# Side-chain recognition between a minibinder and a Nocardia y4mF regulator

The binder covers a surface of helices and loops on a y4mF-family transcriptional regulator from Nocardia. Alanines, glycines and prolines leave much of this surface with little side-chain bulk, and charged and larger nonpolar residues lie among them.

Target sequence: MPVSRTVISGFDPAALAAAMDRAGFDVSALVRRSRVGKSTIQHWLGGTRRPQIHQLAKVAEALEVKLSDLIVVAPEARMLSYYRNIRGCTQVDIATAAGLPTSTVSTIERGELLSLTDAVVTKLAAALEISEAEFRDAYRRTQDRPPGTPA

Starting binder, 86 residues: SDSAHKSPAQKRMDLRNFLKALEESEEPKRKILHKYELIRLKNLLKDFVSKERAKAILKEVKAAKTYEEKKALIEKHLDEILKENQ

Here is the predicted structure of the unmutated complex.
């Protein structure tokens, strides 16, 4: 059964183009090295489609760059999903690593809990490989995001 | 418009990043402006200028003969737009 798509926010088409330029890759070469389709890469470069994290990870690997080179978010705008995305993980991956239900991770990433237990913070911050302080700051930014802003 | 779910600052950053990538290309003797770059430019312009102005800019860029001329036109227009939207 297909799983839900895990499209990401913060992907920067210009960052992808710059990484390709520095590596000396045209689209054809990137297709061959990453095994991500030509139409997909062209839509990403045009900004007409947001990538799924697993496909972007293949492209980052092919270009020998980090996902944080392609996912460009100002530090003061980084929400919890940013820290998961730069590690190339889905919500399922993080939930498994934290020993939490995926629905709990999803609810937290939308900022929908009034408070987080210390145990949940400890588990999720460890799975995301950030400090508990960084986790709490990112959660606050998620909760405080303007209406209509994707988490 | 506001349903685009991006702040004005993020929209300006996206446009500036497009301009920076074009200006700082490490490919010497680049000969073409790619179709995906024109598509990206079109979509970025929608956040800043009227449909009519965006169409005129794209027509001018497409009509230019060389990559260097296309690049210079894009740089000129994006610098103007960024100044207008500070």
């Amino acid at each position: 059964m297909p799983v839900s798509r895990t499209v990401i926010s913060g992907f920067d088409p210009a960052a992808l183009a710059a990484a390709m330029d520095r590596a000396g890759f045209d689209v054809s070469a990137l297709v061959r090295r990453s095994r991500v389709g030509k139409s997909t890469i062209q839509h990403w470069l045009g900004g007409t489609r947001r990538p799924q994290i697993h496909q972007l990870a293949k492209v980052a690997e092919a270009l020998e760059v980090k996902l944080s080179d392609l996912i460009v978010v100002a530090p003061e705008a980084r929400m919890l999903s940013y820290y998961r995305n730069i590690r190339g993980c889905t919500q399922v991956d993080i939930a498994t690593a934290a020993g939490l239900p995926t629905s709990t991770v999803s609810t937290i990433e939308r900022g929908e809990l009034l408070s987080l237990t210390d145990a949940v913070v400890t588990k999720l911050a460890a799975a995301l490989e950030i400090s508990e302080a960084e986790f709490r700051d990112a959660y606050r930014r998620t909760q405080d995001r303007p209406p209509g802003t994707p988490a | 418009s506001d349903s685009a779910h991006k702040s004005p600052a993020q929209k300006r950053m996206d446009l500036r990043n497009f301009l920076k990538a074009l200006e700082e290309s490490e490919e010497p003797k680049r000969k073409i402006l790619h179709k995906y770059e024109l598509i990206r430019l079109k979509n970025l312009l929608k956040d800043f200028v009227s449909k009519e102005r965006a169409k005129a800019i794209l027509k001018e860029v497409k009509a230019a003969k060389t990559y260097e001329e296309k690049k210079a036109l894009i740089e000129k227009h994006l610098d103007e737009i960024l100044k207008e939207n500070q």

All structures and effects on binding described here are computed, not measured in a laboratory. Each trial makes substitutions in the baseline, the best binder so far.

## Trial 1: F18L + N43E

F18 lies in the binder's first helix and N43 in its second. Neither has assignable contacts, since the starting design has no reliable pose. Against the baseline, the variant is predicted to lose on affinity. It also lacks a reliable pose, so no contact explains the loss.

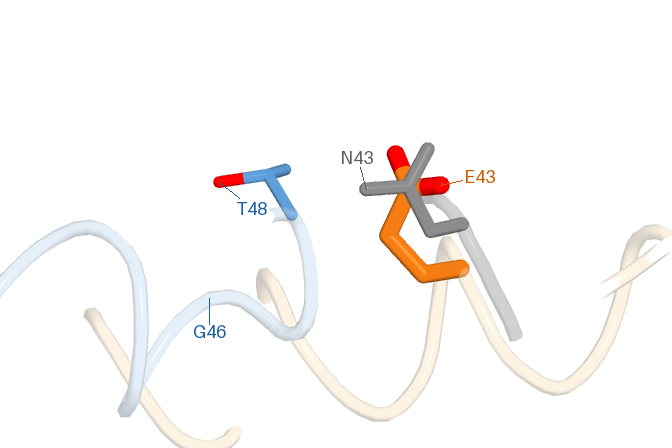
N43E near target G46 and T48, with the old side chain gray, the new one orange and target residues blue. Here and below, any dashes link polar atoms that lie close in one sampled model; a bond that most other predictions lack is treated as absent in the text.

## Trial 2: R40Y + D47E

Both positions lie in the binder's second helix, still without defined partners. The pair is expected to raise affinity and becomes the baseline. Y40 packs against target P13, G46 and G47, while E47 finds no consistent partner. An aromatic face plausibly suits the proline ring and the exposed glycine backbone.

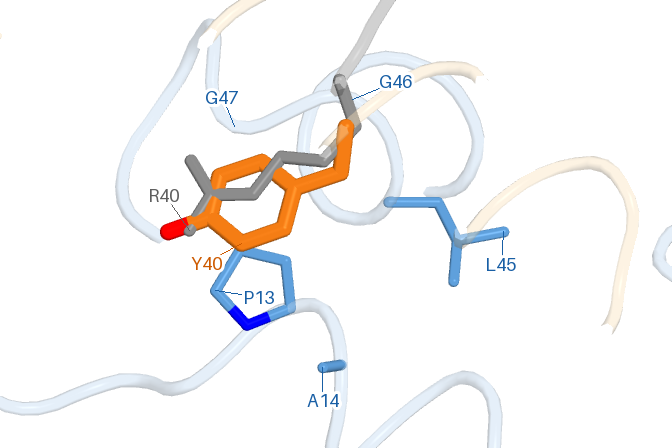
R40Y near target P13, L45, G46 and G47.

## Trial 3: S3A + R30K

In the binder's loops, S3 has no regular contact and R30 rests on target A18. The modelled variant looks like a much worse binder than the baseline, and its placement becomes uncertain. Both changes are chemically mild, and their effects cannot be separated.

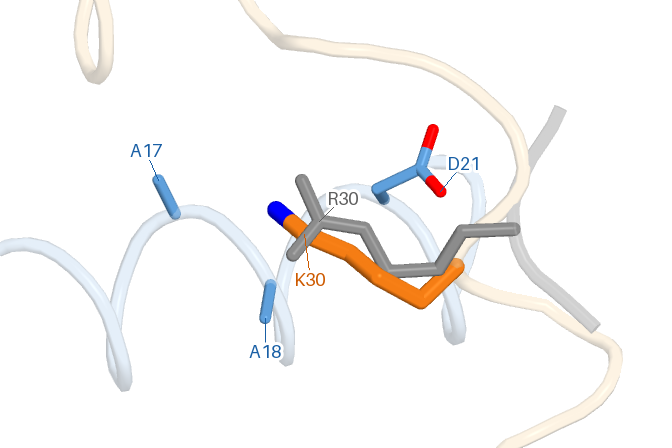
R30K overlaid on the earlier pose, near target A17, A18 and D21.

## Trial 4: Y40R

This substitution restores arginine where binder Y40 covers target P13, G46 and G47. The predicted outcome is a large loss of affinity, with no dependable pose. E47 is still present, so the tyrosine itself matters. A flexible, charged chain probably cannot replace its ring on this uncharged patch.

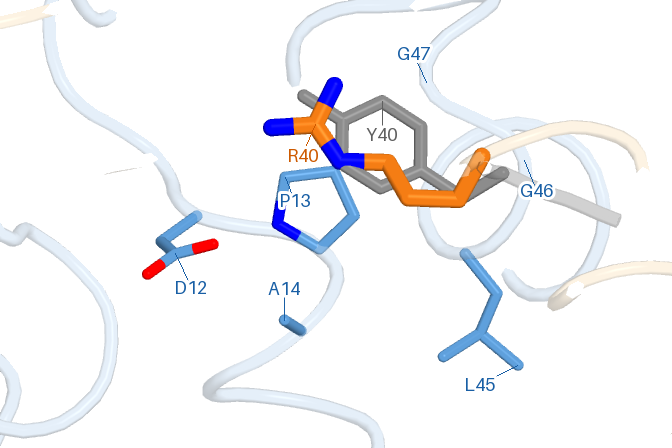
Y40R near target P13, G46 and G47.

## Trial 5: E37R + I39M

In the binder's second helix, E37 packs against target A17 and I39 grazes target G46. The variant wins on predicted affinity by a wide margin and becomes the baseline. The pose shifts, yet R37 and M39 only brush those same partners. Reversing the charge may suit the nearby acidic target D21, but the local contacts do not explain the gain.

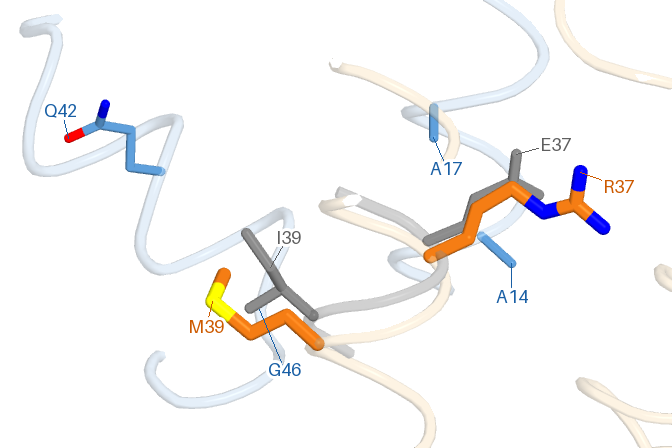
E37R + I39M near target A14, A17, Q42 and G46.

## Trial 6: A21Y + H34I

Neither A21 in the binder's first helix nor H34 in its second touches the target consistently. The pair is expected to lower affinity sharply. Y21 reaches target A14 and A18, I34 remains free, and binder R30 meets target D26. Added contacts need not mean a better fit, and these leave the loss unexplained.

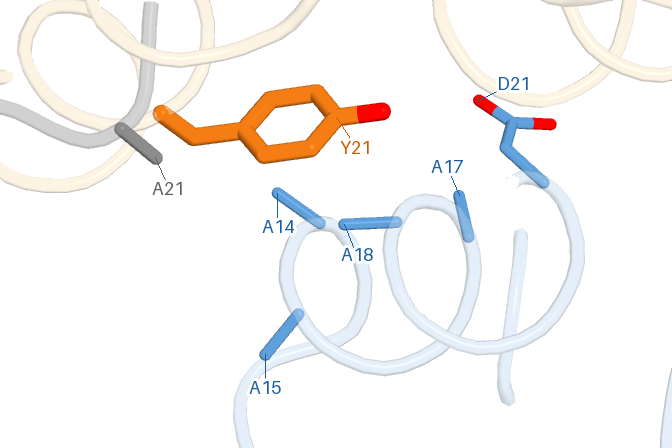
A21Y near target A14, A17, A18 and D21.

## Trial 7: L33K

Binder loop residue L33 lightly touches target A17 and D21. In the model, the variant looks like a better binder, and it is carried forward. K33 makes no lasting contact, but its neighbor I32 now packs against target M20 and forms a backbone hydrogen bond to target D21. Lysine, comfortable in water, may let the loop turn I32 toward the target.

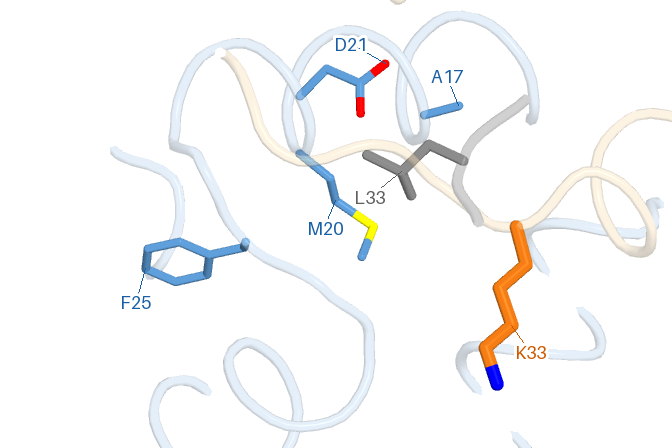
L33K near target A17, M20 and D21.

## Trial 8: M13L + A21Y

In the binder's first helix, M13 lies against target V72 and A74, and A21 now rests on target A14. The predicted outcome is a loss of affinity. L13 adds target V73, Y21 adds target A17 and A18, and binder Y40 reaches target G47. However, target D21 loses both its hydrogen bond to binder I32 and a salt bridge to binder R37. The bulky Y21 may be displacing this polar cluster.

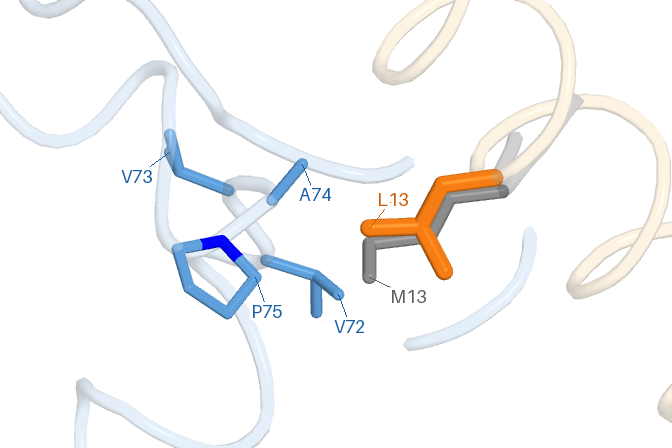
M13L near target V72, V73 and A74.

## Trial 9: R16E + A21Y

R16, in the binder's first helix, has no stable partner, while A21 touches target A14. Against the baseline, the variant loses heavily on predicted affinity. E16 remains free and Y21 spans target A14 and A18, but binder I32 loses its hold on target A17, M20 and D21. Crowding by tyrosine is again plausible, although the charge reversal may contribute.

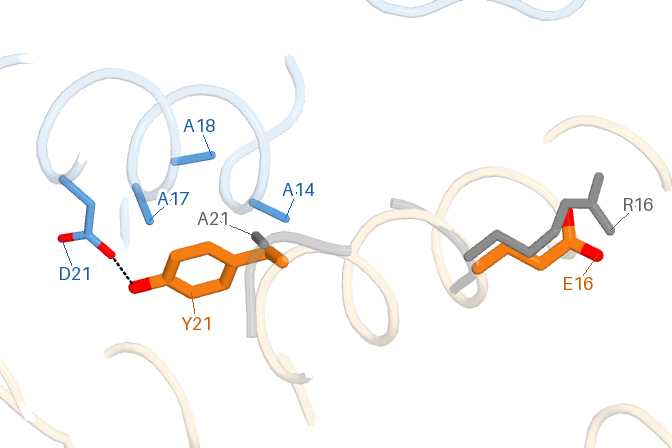
R16E + A21Y near target A14, A17, A18 and D21.

## Trial 10: K29S + Y40R

Binder loop residue K29 skims target D21 and R22, and Y40 covers target P13 and G46. The pair is expected to lower affinity greatly, and the pose becomes unreliable. Y40R does the same alone in trial 4, so little can be concluded about K29S.

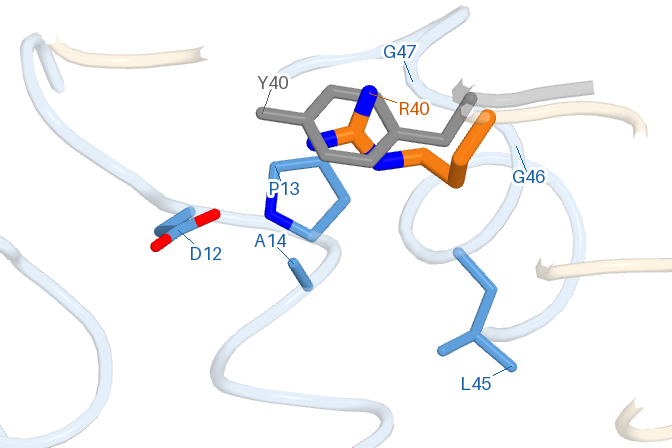
Y40R near target P13, A14, G46 and G47.

## Trial 11: F18L + S25K

Binder F18 packs against target A14, and loop residue S25 just reaches target D21. The computed variant looks like a far worse binder, with no settled placement. Leucine may cover the alanine less well than a ring does, but F18L is never tested alone.

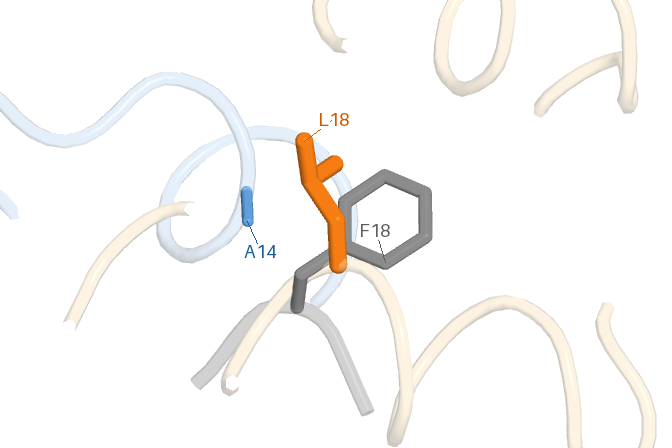
F18L near target A14.

## Trial 12: D14Q

D14, in the binder's first helix, sits close to the like-charged target D12. The predicted outcome is essentially no change in affinity, and the baseline stays. Q14 lightly touches target F11 and D12. Removing the charge brings no clear benefit, perhaps because water already screens the repulsion.

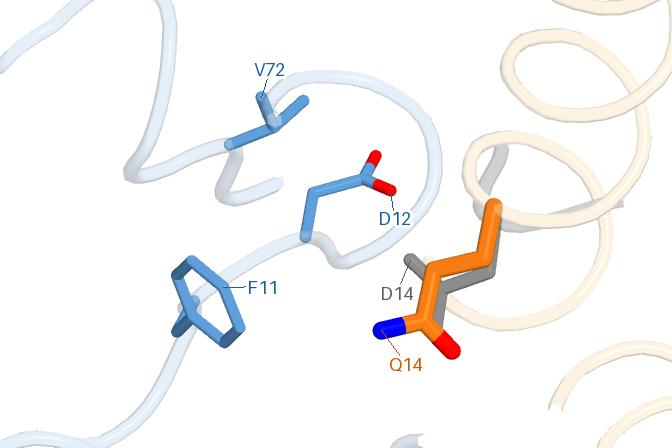
D14Q near target F11, D12 and V72.

## Trial 13: Y36K + R37K

Binder Y36 hydrogen-bonds to target Q42 and packs against Q42 and L45, while binder R37 forms the salt bridge with target D21. The variant loses badly on predicted affinity and has no trustworthy pose. Lysine lacks both tyrosine's ring and arginine's forked hydrogen-bonding group, and either loss could matter.

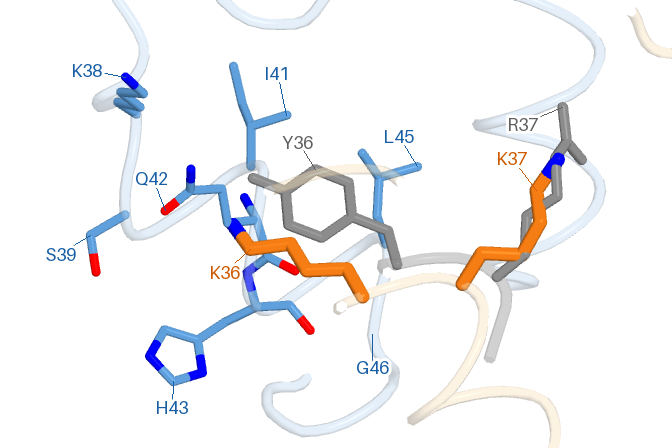
Y36K + R37K overlaid on the earlier pose, near target Q42, L45 and G46.

## Trial 14: H5L + I32A

In the binder's loops, H5 touches target T149, and I32 packs against target A17, M20 and L45 while its backbone bonds to D21. The pair is expected to lower affinity substantially. L5 meets target G148 and P150, but A32 loses contact. Binder K33 now packs against target A17 and pairs with D21, and binder Y36 reaches target G46. These contacts apparently cannot compensate, perhaps because alanine is too short for the hydrophobic patch.

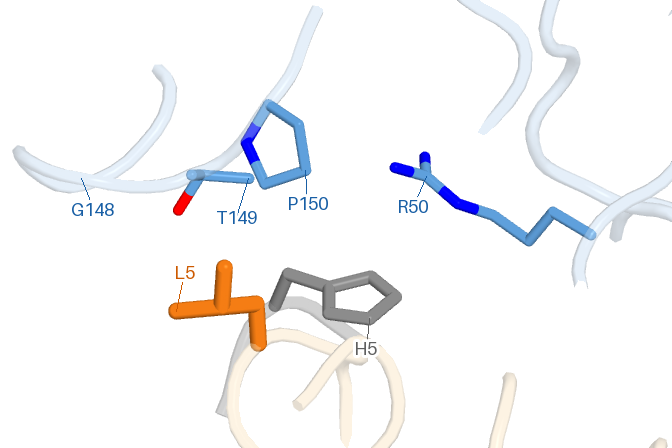
H5L near target G148, T149 and P150.

## Trial 15: R30W + Y40F

Binder R30 grazes target D21, and Y40 lies on target P13 and G46. As modelled, the variant looks like a much worse binder, without a defined pose. Phenylalanine keeps the ring, so the cause could be the missing hydroxyl, the bulky tryptophan in the loop, or both.

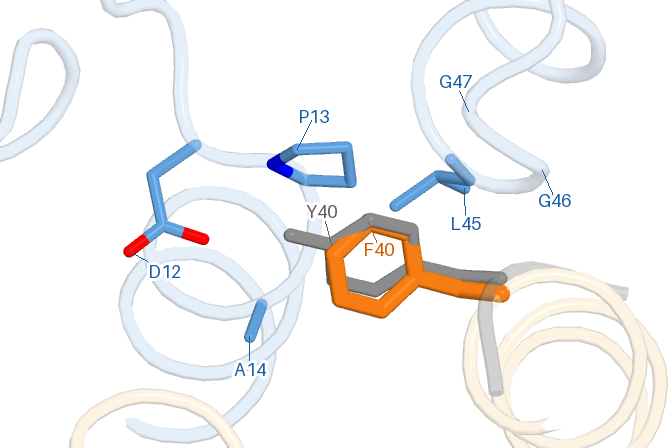
Y40F near target P13, L45, G46 and G47.

## Trial 16: Q10E + N17D

In the binder's first helix, Q10 hydrogen-bonds to the backbone of target V72 and A74 and packs against V73. Binder N17 hydrogen-bonds to target D12. The predicted outcome is a large loss of affinity, with the placement uncertain. Both substitutions trade a hydrogen-bond-donating amide for a carboxylate, and D17 would face another negative charge. Either could be responsible.

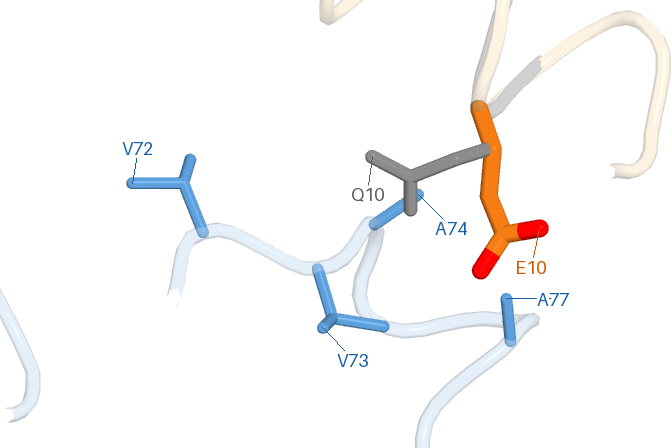
Q10E overlaid on the earlier pose, near target V72, V73 and A74.

## Trial 17: M13L

Binder M13 packs against target V72 and A74. Against the baseline, the variant roughly ties on predicted affinity and is not retained. L13 keeps both contacts, suggesting that either nonpolar side chain serves. This points toward A21Y, or its combination with M13L, as the problem in trial 8.

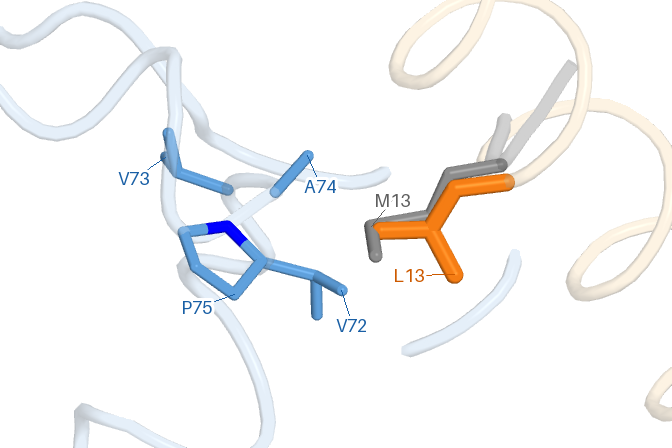
M13L near target V72, V73, A74 and P75.

## The final design

The best design is that of trial 7, carrying L33K + E37R + I39M + R40Y + D47E. It has a confidently modelled interface and is predicted to bind far better than the start.

Final binder: SDSAHKSPAQKRMDLRNFLKALEESEEPKRKIKHKYRLMYLKNLLKEFVSKERAKAILKEVKAAKTYEEKKALIEKHLDEILKENQ

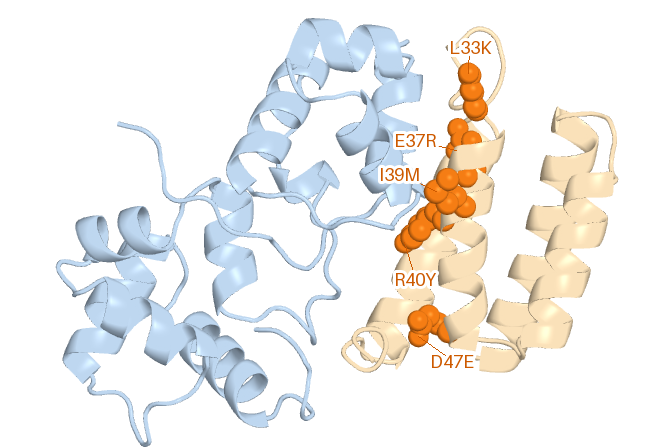
The final complex, with the target pale blue, the binder pale orange and side chains that differ from the start as orange spheres.

## What the target wants

The predictions favor tyrosine at binder position 40, over target P13 and G46. They also favor a water-friendly lysine at 33, beside an I32 that covers target A17, M20 and L45. Position 13 accepts methionine or leucine, and position 14 aspartate or glutamine.

Other preferences rest on paired substitutions and modelled contacts. They favor binder Y36 against target Q42 and L45, R37 paired with target D21, M39 on target G46, and F18 and a small A21 on target A14. Neutral amides suit binder positions 10, 17 and 43, which bond to the target's backbone or its D12.

The predictions disfavor arginine at binder position 40 most directly. With less certainty, they warn against tyrosine at 21, shortening I32, lysines at 36 and 37, and acids in place of the interface amides.